Q: What surface does this minibinder cover on its target, a NIPSNAP domain-containing protein from Pseudomonadota?

The target sequence is: MIIARWYCQARFGHKQELLAKTREWWTTIGREIGQTDYTITTGSIGAAESVVAVDLRVADLATLSAQWDKLAERADHREWGKAIEPLVVSGSTRWEIYRVVE

The starting binder, 78 residues long, is: SAGNYSREELLEMLWEVAEKVNRAAEELGKPQIVEALRGDFSEILSQLQNYGKSAAPRIYAAIQRLAEKFERVKAANQ

Predicted starting complex, target first:
């Protein structure tokens, strides 16, 4: 079991729109590619308020890779990427992988 | 690398490097080893999400450079 974390920082004044776009992706595209076990968070105590993060639980790297393979054919994923570009701080978007400790 | 590695194969290679980095940081008691490489791991992982077969040689080369950088960082912290 791993967690794949998608992380970014909202540009000033764009956090609510970014959160809406993030929620939209995960409830549509994410669901359709099998990424259903996720949690969306934003910064609070100890983290910058501008942070938006999504923790996705997946069984392993093979599963994650298979899910991501489904994105290459999706124009809606590419359009979503263009739509969020002006909402995020340039260079702040990243993925991280965590091992779940049982 | 003459072969075009799949996204899954490149992810497994990246994971293996991460295992070595984490082990070295624990054994040496030096978490700065992980911190020095965090950005490189995140950048390569982002490229792997946007993977296309034509990018495989470039991503593989990036993983090799990361492994080489790790050895330099480890040596500097021994």
């Amino acid at each position: 079991m791993i967690i794949a974390r998608w992380y970014c920082q909202a540009r000033f004044g764009h956090k609510q729109e970014l959160l809406a776009k993030t929620r939209e992706w995960w409830t549509t595209i994410g669901r359709e590619i099998g990424q259903t076990d996720y949690t969306i968070t934003t910064g609070s105590i100890g983290a910058a308020e501008s942070v938006v993060a999504v923790d996705l639980r997946v069984a392993d790297l093979a599963t994650l890779s298979a899910q991501w393979d489904k994105l290459a054919e999706r124009a809606d994923h590419r359009e979503w990427g263009k739509a969020i570009e002006p909402l995020v701080v340039s260079g702040s978007t990243r993925w991280e992988i965590y091992r779940v400790v049982e | 690398s003459a072969g075009n590695y799949s996204r899954e194969e490149l992810l497994e290679m990246l994971w293996e490097v991460a295992e070595k980095v984490n082990r070295a940081a624990e054994e040496l008691g030096k978490p700065q080893i992980v911190e020095a490489l965090r950005g490189d791991f995140s950048e390569i992982l982002s490229q792997l999400q946007n993977y296309g077969k034509s990018a495989a040689p470039r991503i593989y080369a990036a993983i090799q450079r990361l492994a080489e950088k790790f050895e330099r960082v480890k040596a500097a912290n021994q």

A: It covers a helix and a neighboring strand. Binder helix 1 lies against the target's Leu61, Ala62, Ser65 and Trp68, with salt bridges from binder Arg7 to target Asp69 and binder Glu19 to target Arg99. Helix 2 meets the target's Trp68 and its strand from Arg94 to Ile97. All structures and binding changes here are computed, with no measurement to confirm them.

Q: What happens on mutating the binder's leucine 45 to lysine, leucine 48 to serine and glutamine 49 to glycine?

A: Predicted affinity decreases, so the start remains the running best. Leu45 originally rests against the target's Trp68, Trp95, Glu96 and Ile97, while Gln49 hydrogen-bonds to that same Trp95. The variant cannot be placed reliably, but adding charge and removing packing surface plausibly suits this largely nonpolar patch poorly.

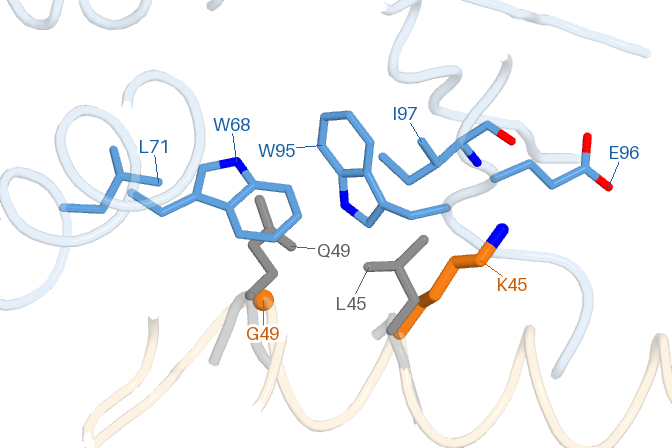
Leucine 45 to lysine and glutamine 49 to glycine, overlaid on the earlier pose, with old side chains gray, new ones orange and target residues, including Trp68, Trp95 and Ile97, blue. Only one of the repeated predictions is pictured each time, with dashes for its possible hydrogen bonds; the text follows the consensus of the predictions, so the two can differ.

Q: And tryptophan 15 to leucine, leucine 45 to arginine and glutamine 49 to leucine?

A: This variant is less likely to bind, by the model. It gives up Trp15's broad ring, which spans the target's Ile2, Leu61, Ile97 and Arg99, and again puts charge at binder position 45. No dependable arrangement emerges, and no single mutation can be blamed.

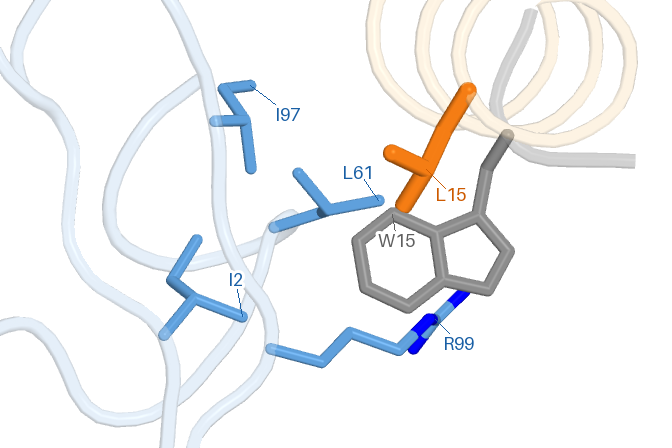
Tryptophan 15 to leucine, beside target Ile2, Leu61, Ile97 and Arg99.

Q: What about glutamate 8 to leucine?

A: Predicted affinity increases, making this the running best. In helix 1, Glu8 packs against only the target's Ala62, whereas leucine also lies against Leu61 and Ser65. A nonpolar side chain probably suits this uncharged stretch better than a carboxylate, which prefers water.

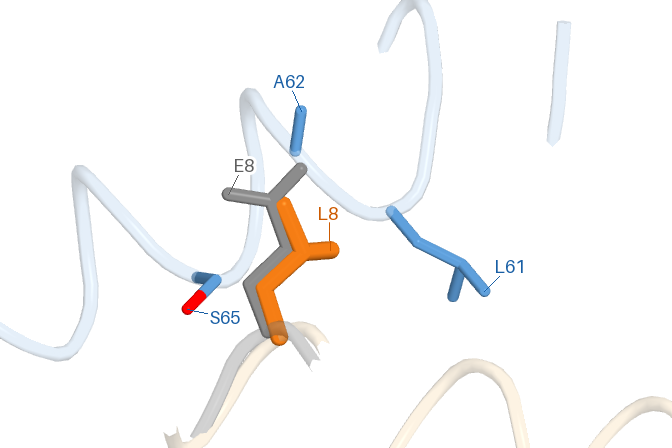
Glutamate 8 to leucine, with target Leu61, Ala62 and Ser65.

Q: With Leu8 carried forward, what does phenylalanine 70 to tyrosine do?

A: Predicted affinity is about the same, and the mutation is not kept. Neither ring makes steady contact with the target from this helix 3 position.

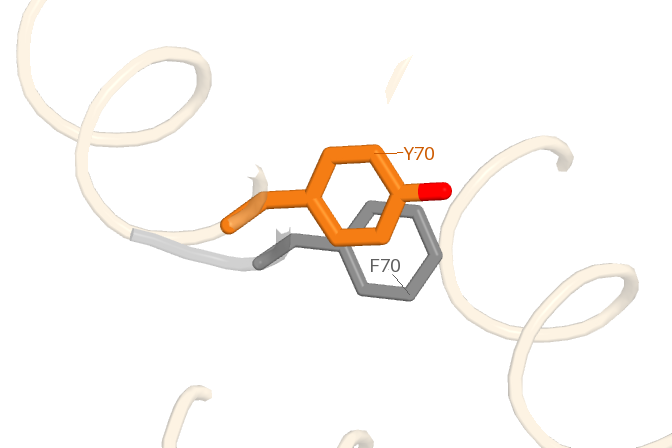
Phenylalanine 70 to tyrosine, with no target residue near enough to draw.

Q: How does glutamate 12 to isoleucine fare?

A: The predicted effect is neutral, so Glu12 stays. Either side chain only grazes the target's Leu61 from helix 1, apparently leaving isoleucine little to bury. Elsewhere, binder Ser42 trades contact with target Arg94 for a hydrogen bond to the Trp95 backbone.

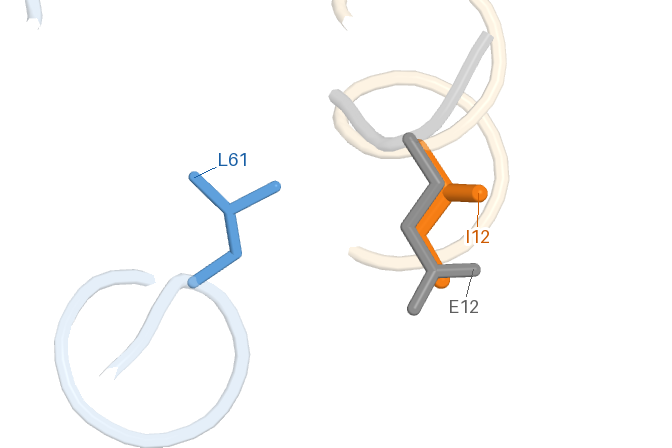
Glutamate 12 to isoleucine, near target Leu61.

Q: And serine 46 to methionine?

A: Predicted affinity hardly moves, and the running best stands. Serine, in helix 2, skims the target's Thr93, Arg94 and Trp95, while methionine settles against them. Added contact alone does not guarantee a predicted gain.

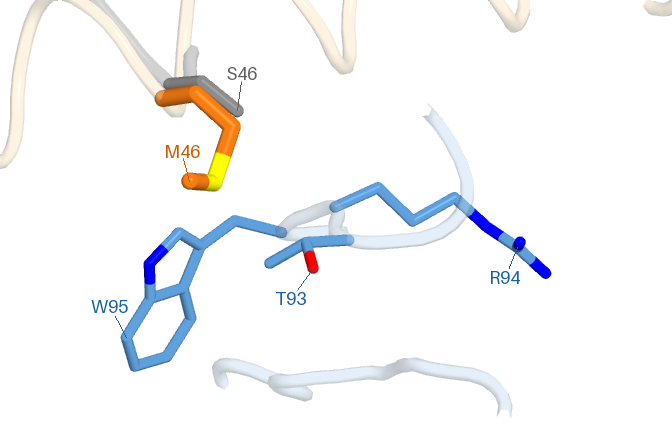
Serine 46 to methionine, alongside target Thr93, Arg94 and Trp95.

Q: What comes of changing glutamine 49 to asparagine?

A: This variant is expected to be a stronger binder and becomes the running best. Both amides sit against the target's Trp68 and Trp95 and hydrogen-bond to the latter, so the contacts do not explain the gain.

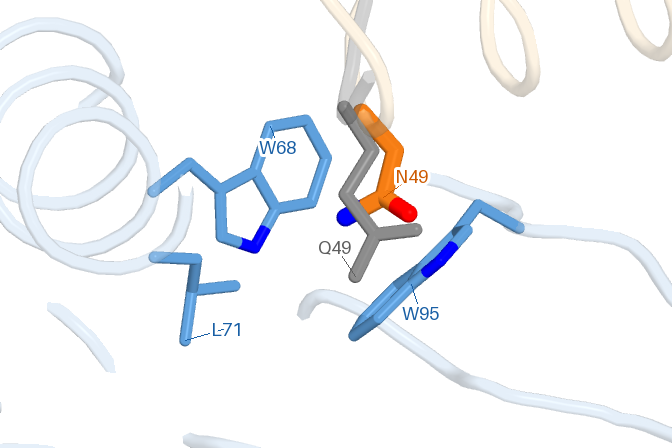
Glutamine 49 to asparagine, among target Trp68, Leu71 and Trp95.

Q: On top of Leu8 and Asn49, what about glutamine 64 to lysine?

A: Predicted affinity stays level, and glutamine remains. This helix 3 position has no lasting contact with the target, charged or not.

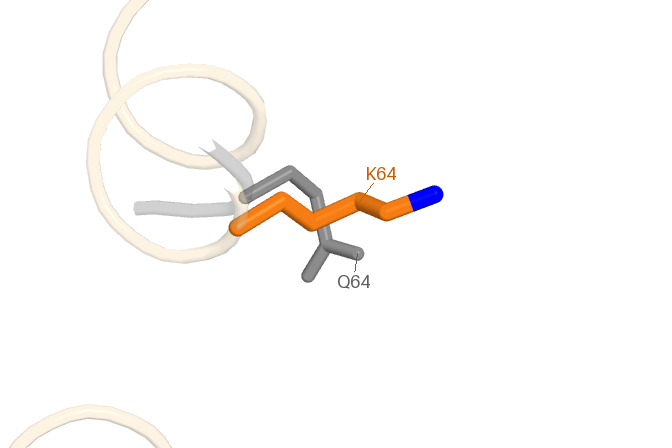
Glutamine 64 to lysine, with no target residue within drawing range.

Q: And tyrosine 51 to glycine?

A: The variant is about as likely to bind, by the model, and is set aside. Tyr51, in a binder loop, has no steady partner on the target, and glycine merely brushes the target's Ala72.

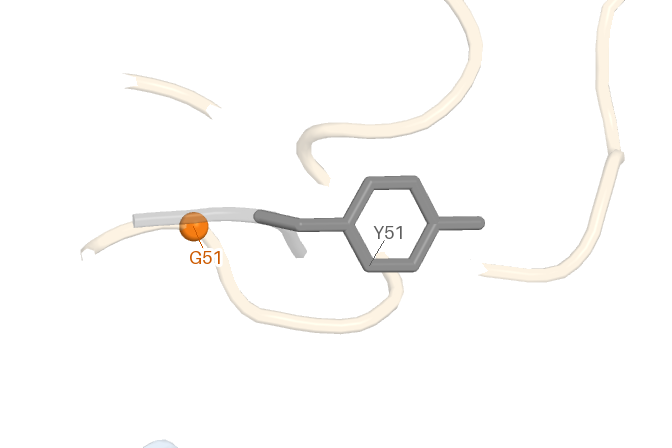
Tyrosine 51 to glycine, with no target residue close enough to show.

Q: What about leucine 8 to glutamate, glutamate 19 to lysine and leucine 48 to methionine?

A: Predicted affinity is far lower, so none is kept. The binder's placement is uncertain, but the variant undoes the favorable Leu8 and replaces the salt-bridge partner of target Arg99 with a like charge. Both could contribute, as could the methionine.

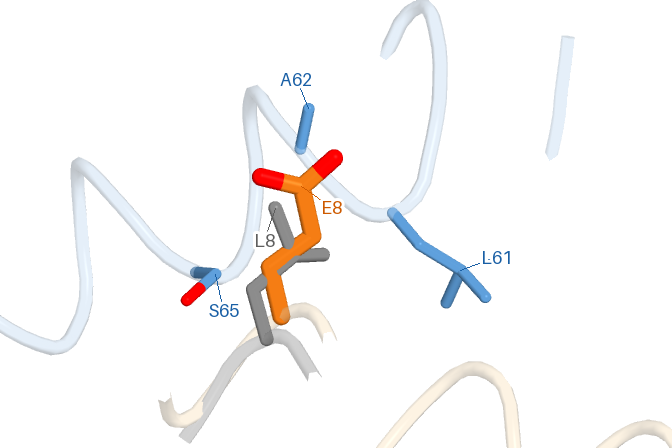
Leucine 8 to glutamate, facing target Leu61, Ala62 and Ser65.

Q: How about arginine 7 to methionine, leucine 8 to threonine and leucine 45 to valine?

A: The predicted effect is strongly negative, and the running best holds. Methionine cannot reproduce Arg7's salt bridge to target Asp69, while threonine and valine have less reach than the leucines they replace. Without a trustworthy structure, these remain possible reasons.

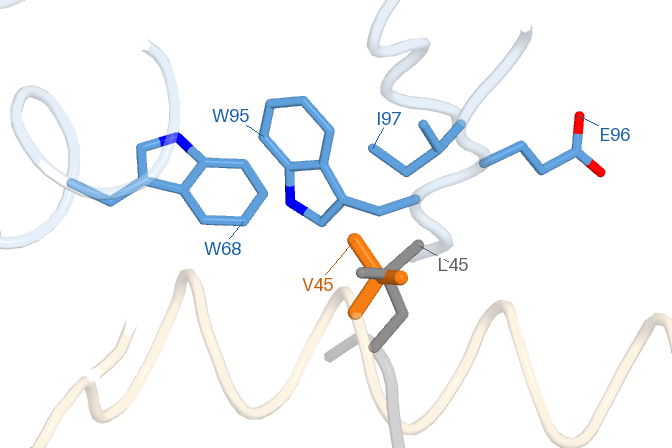
Leucine 45 to valine, with target Trp68, Trp95, Glu96 and Ile97.

Q: What does leucine 48 to tyrosine do alone?

A: Predicted affinity decreases sharply, so leucine stays. Leu48, in helix 2, only lightly touches the target's Trp68, yet with tyrosine the model finds no convincing placement. Perhaps the larger, rigid ring does not fit, since light contact need not mean spare room.

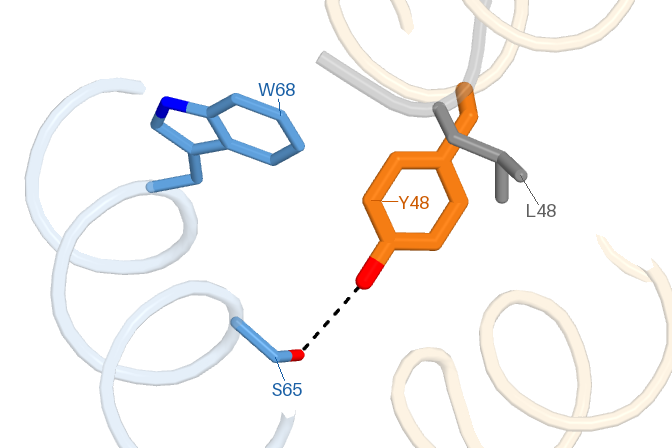
Leucine 48 to tyrosine, near target Ser65 and Trp68.

Q: And leucine 8 to serine, leucine 48 to methionine and asparagine 49 to tryptophan?

A: This is expected to be a much weaker binder and is dropped. Trp49 keeps the target's Trp68 and Trp95 as neighbors and adds its Trp6, Trp25, His77 and Trp80, while binder Ser42 and Asn50 gain hydrogen bonds. Met48 still only grazes target Trp68. Ser8 hydrogen-bonds to target Ser65 but loses leucine's packing, which may outweigh the gains, though the mutations are not separated.

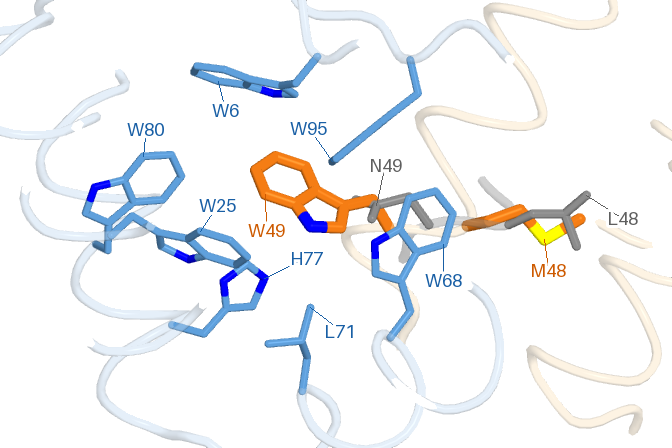
Asparagine 49 to tryptophan and leucine 48 to methionine, with target residues including Trp68, His77 and Trp95.

Q: What about glutamine 47 to leucine, asparagine 49 to arginine and tyrosine 51 to glycine?

A: Predicted affinity is far higher, and all three enter the running best. Arg49 loses asparagine's hydrogen bond but lies against the target's Leu71 as well as Trp68 and Trp95, and a long, positively charged side chain may suit those aromatic rings. Leu47 has no steady contact, and Gly51, neutral alone earlier, skims target Ala72.

Binder Ser42 and Asn50 gain hydrogen bonds to the target's Trp95 backbone and His77, respectively. At target Trp68, binder Leu48 now packs in place of Leu45, and Arg7 loses its hydrogen bond. The credit belongs to the combination.

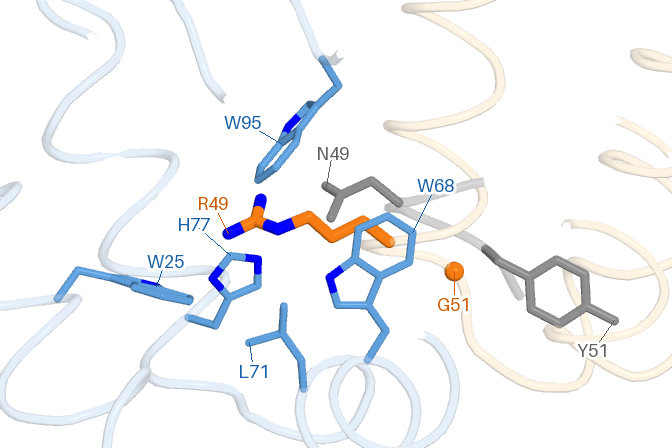
Asparagine 49 to arginine and tyrosine 51 to glycine, with target residues including Trp68, Leu71 and Trp95.

Q: From there, what about leucine 8 to glutamate, arginine 49 to glutamine and asparagine 50 to phenylalanine?

A: By the model, the variant is far less likely to bind, and it is discarded. Its position on the target is unresolved. Losing the packing of Leu8 and Arg49 may matter, and phenylalanine cannot supply Asn50's hydrogen bond to target His77.

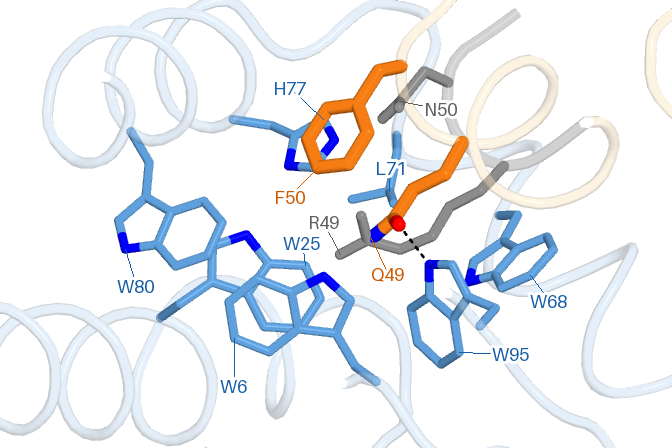
Arginine 49 to glutamine and asparagine 50 to phenylalanine, with target residues including Trp68, His77 and Trp95.

Q: What does glutamine 64 to lysine do in this newer background?

A: Predicted affinity is again essentially unchanged, and Gln64 stays. Neither residue engages the target consistently.

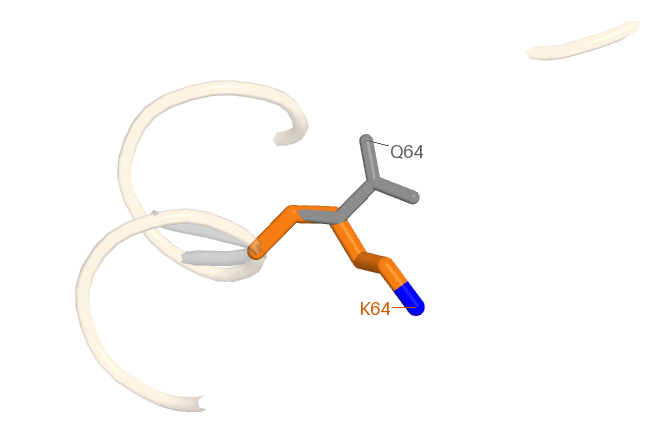
Glutamine 64 to lysine, with the target too distant to draw.

Q: And leucine 11 to glutamine?

A: Predicted affinity decreases greatly, so Leu11 is retained. From helix 1, leucine rests on the target's Ser65 and Trp68. Glutamine hydrogen-bonds to that serine's side chain and backbone but leaves the tryptophan. Binder Arg7 also shifts its packing from target Ser65, Trp68 and Asp69 to Ala72. The new hydrogen bonds apparently cannot replace the nonpolar fit.

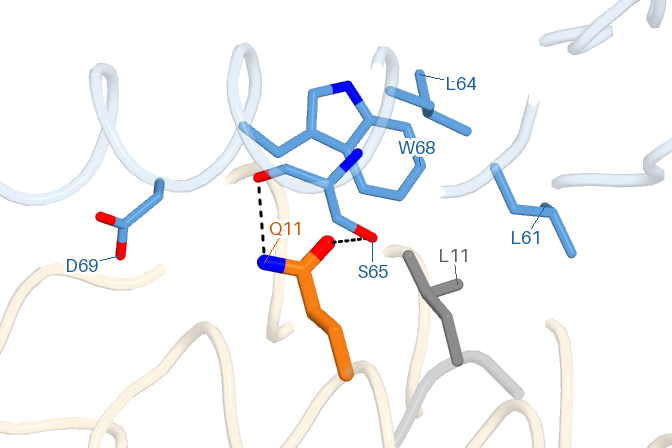
Leucine 11 to glutamine, with target residues including Ser65, Trp68 and Asp69.

Q: How about glutamate 12 to proline, tryptophan 15 to tyrosine and glycine 51 to asparagine?

A: The predicted effect is large and negative, leaving the running best unchanged. Trp15 reaches the target's Leu61 and Arg99, but tyrosine reaches only Leu61. Pro12 makes no steady contact yet may distort helix 1, where Arg7 and Leu8 lose some packing. Asn51, like glycine, just brushes target Ala72. Each mutation's share is unknown.

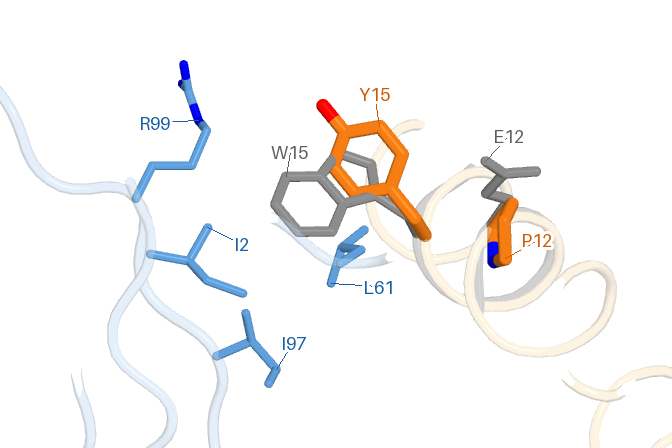
Tryptophan 15 to tyrosine and glutamate 12 to proline, near target Ile2, Leu61, Ile97 and Arg99.

Q: Which design is best overall?

A: It carries glutamate 8 to leucine, glutamine 47 to leucine, glutamine 49 to arginine (by way of asparagine) and tyrosine 51 to glycine. Its predicted affinity is far higher than the start's, and its interface is modelled with confidence.

Its sequence is: SAGNYSRLELLEMLWEVAEKVNRAAEELGKPQIVEALRGDFSEILSLLRNGGKSAAPRIYAAIQRLAEKFERVKAANQ

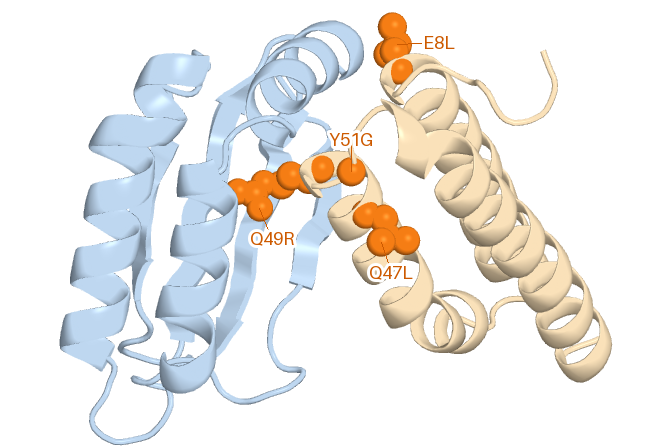
The whole final complex, with the target pale blue, the binder pale orange and side chains that differ from the start as orange spheres.

Q: What does this target want from a binder?

A: On binder helix 1, the predictions favor nonpolar packing flanked by salt bridges. Leu8 and Leu11, each supported by a single-mutation variant, cover the target helix from Leu61 to Trp68. Trp15 adds a broad ring, while positive Arg7 and negative Glu19 pair with target Asp69 and Arg99, though these binder positions change only in combinations.

On helix 2, they favor Leu45 against the target strand, Leu48 beside target Trp68, and hydrogen bonds from Ser42 and Asn50. At position 49, asparagine is preferred to glutamine, and arginine does best when accompanied by Leu47 and Gly51.

The predictions argue against glutamate at binder position 8, glutamine at 11 and tyrosine at 48. From combined mutations, and so less certainly, they also disfavor positive charge at 19 or 45, smaller side chains at 15 and proline within helix 1.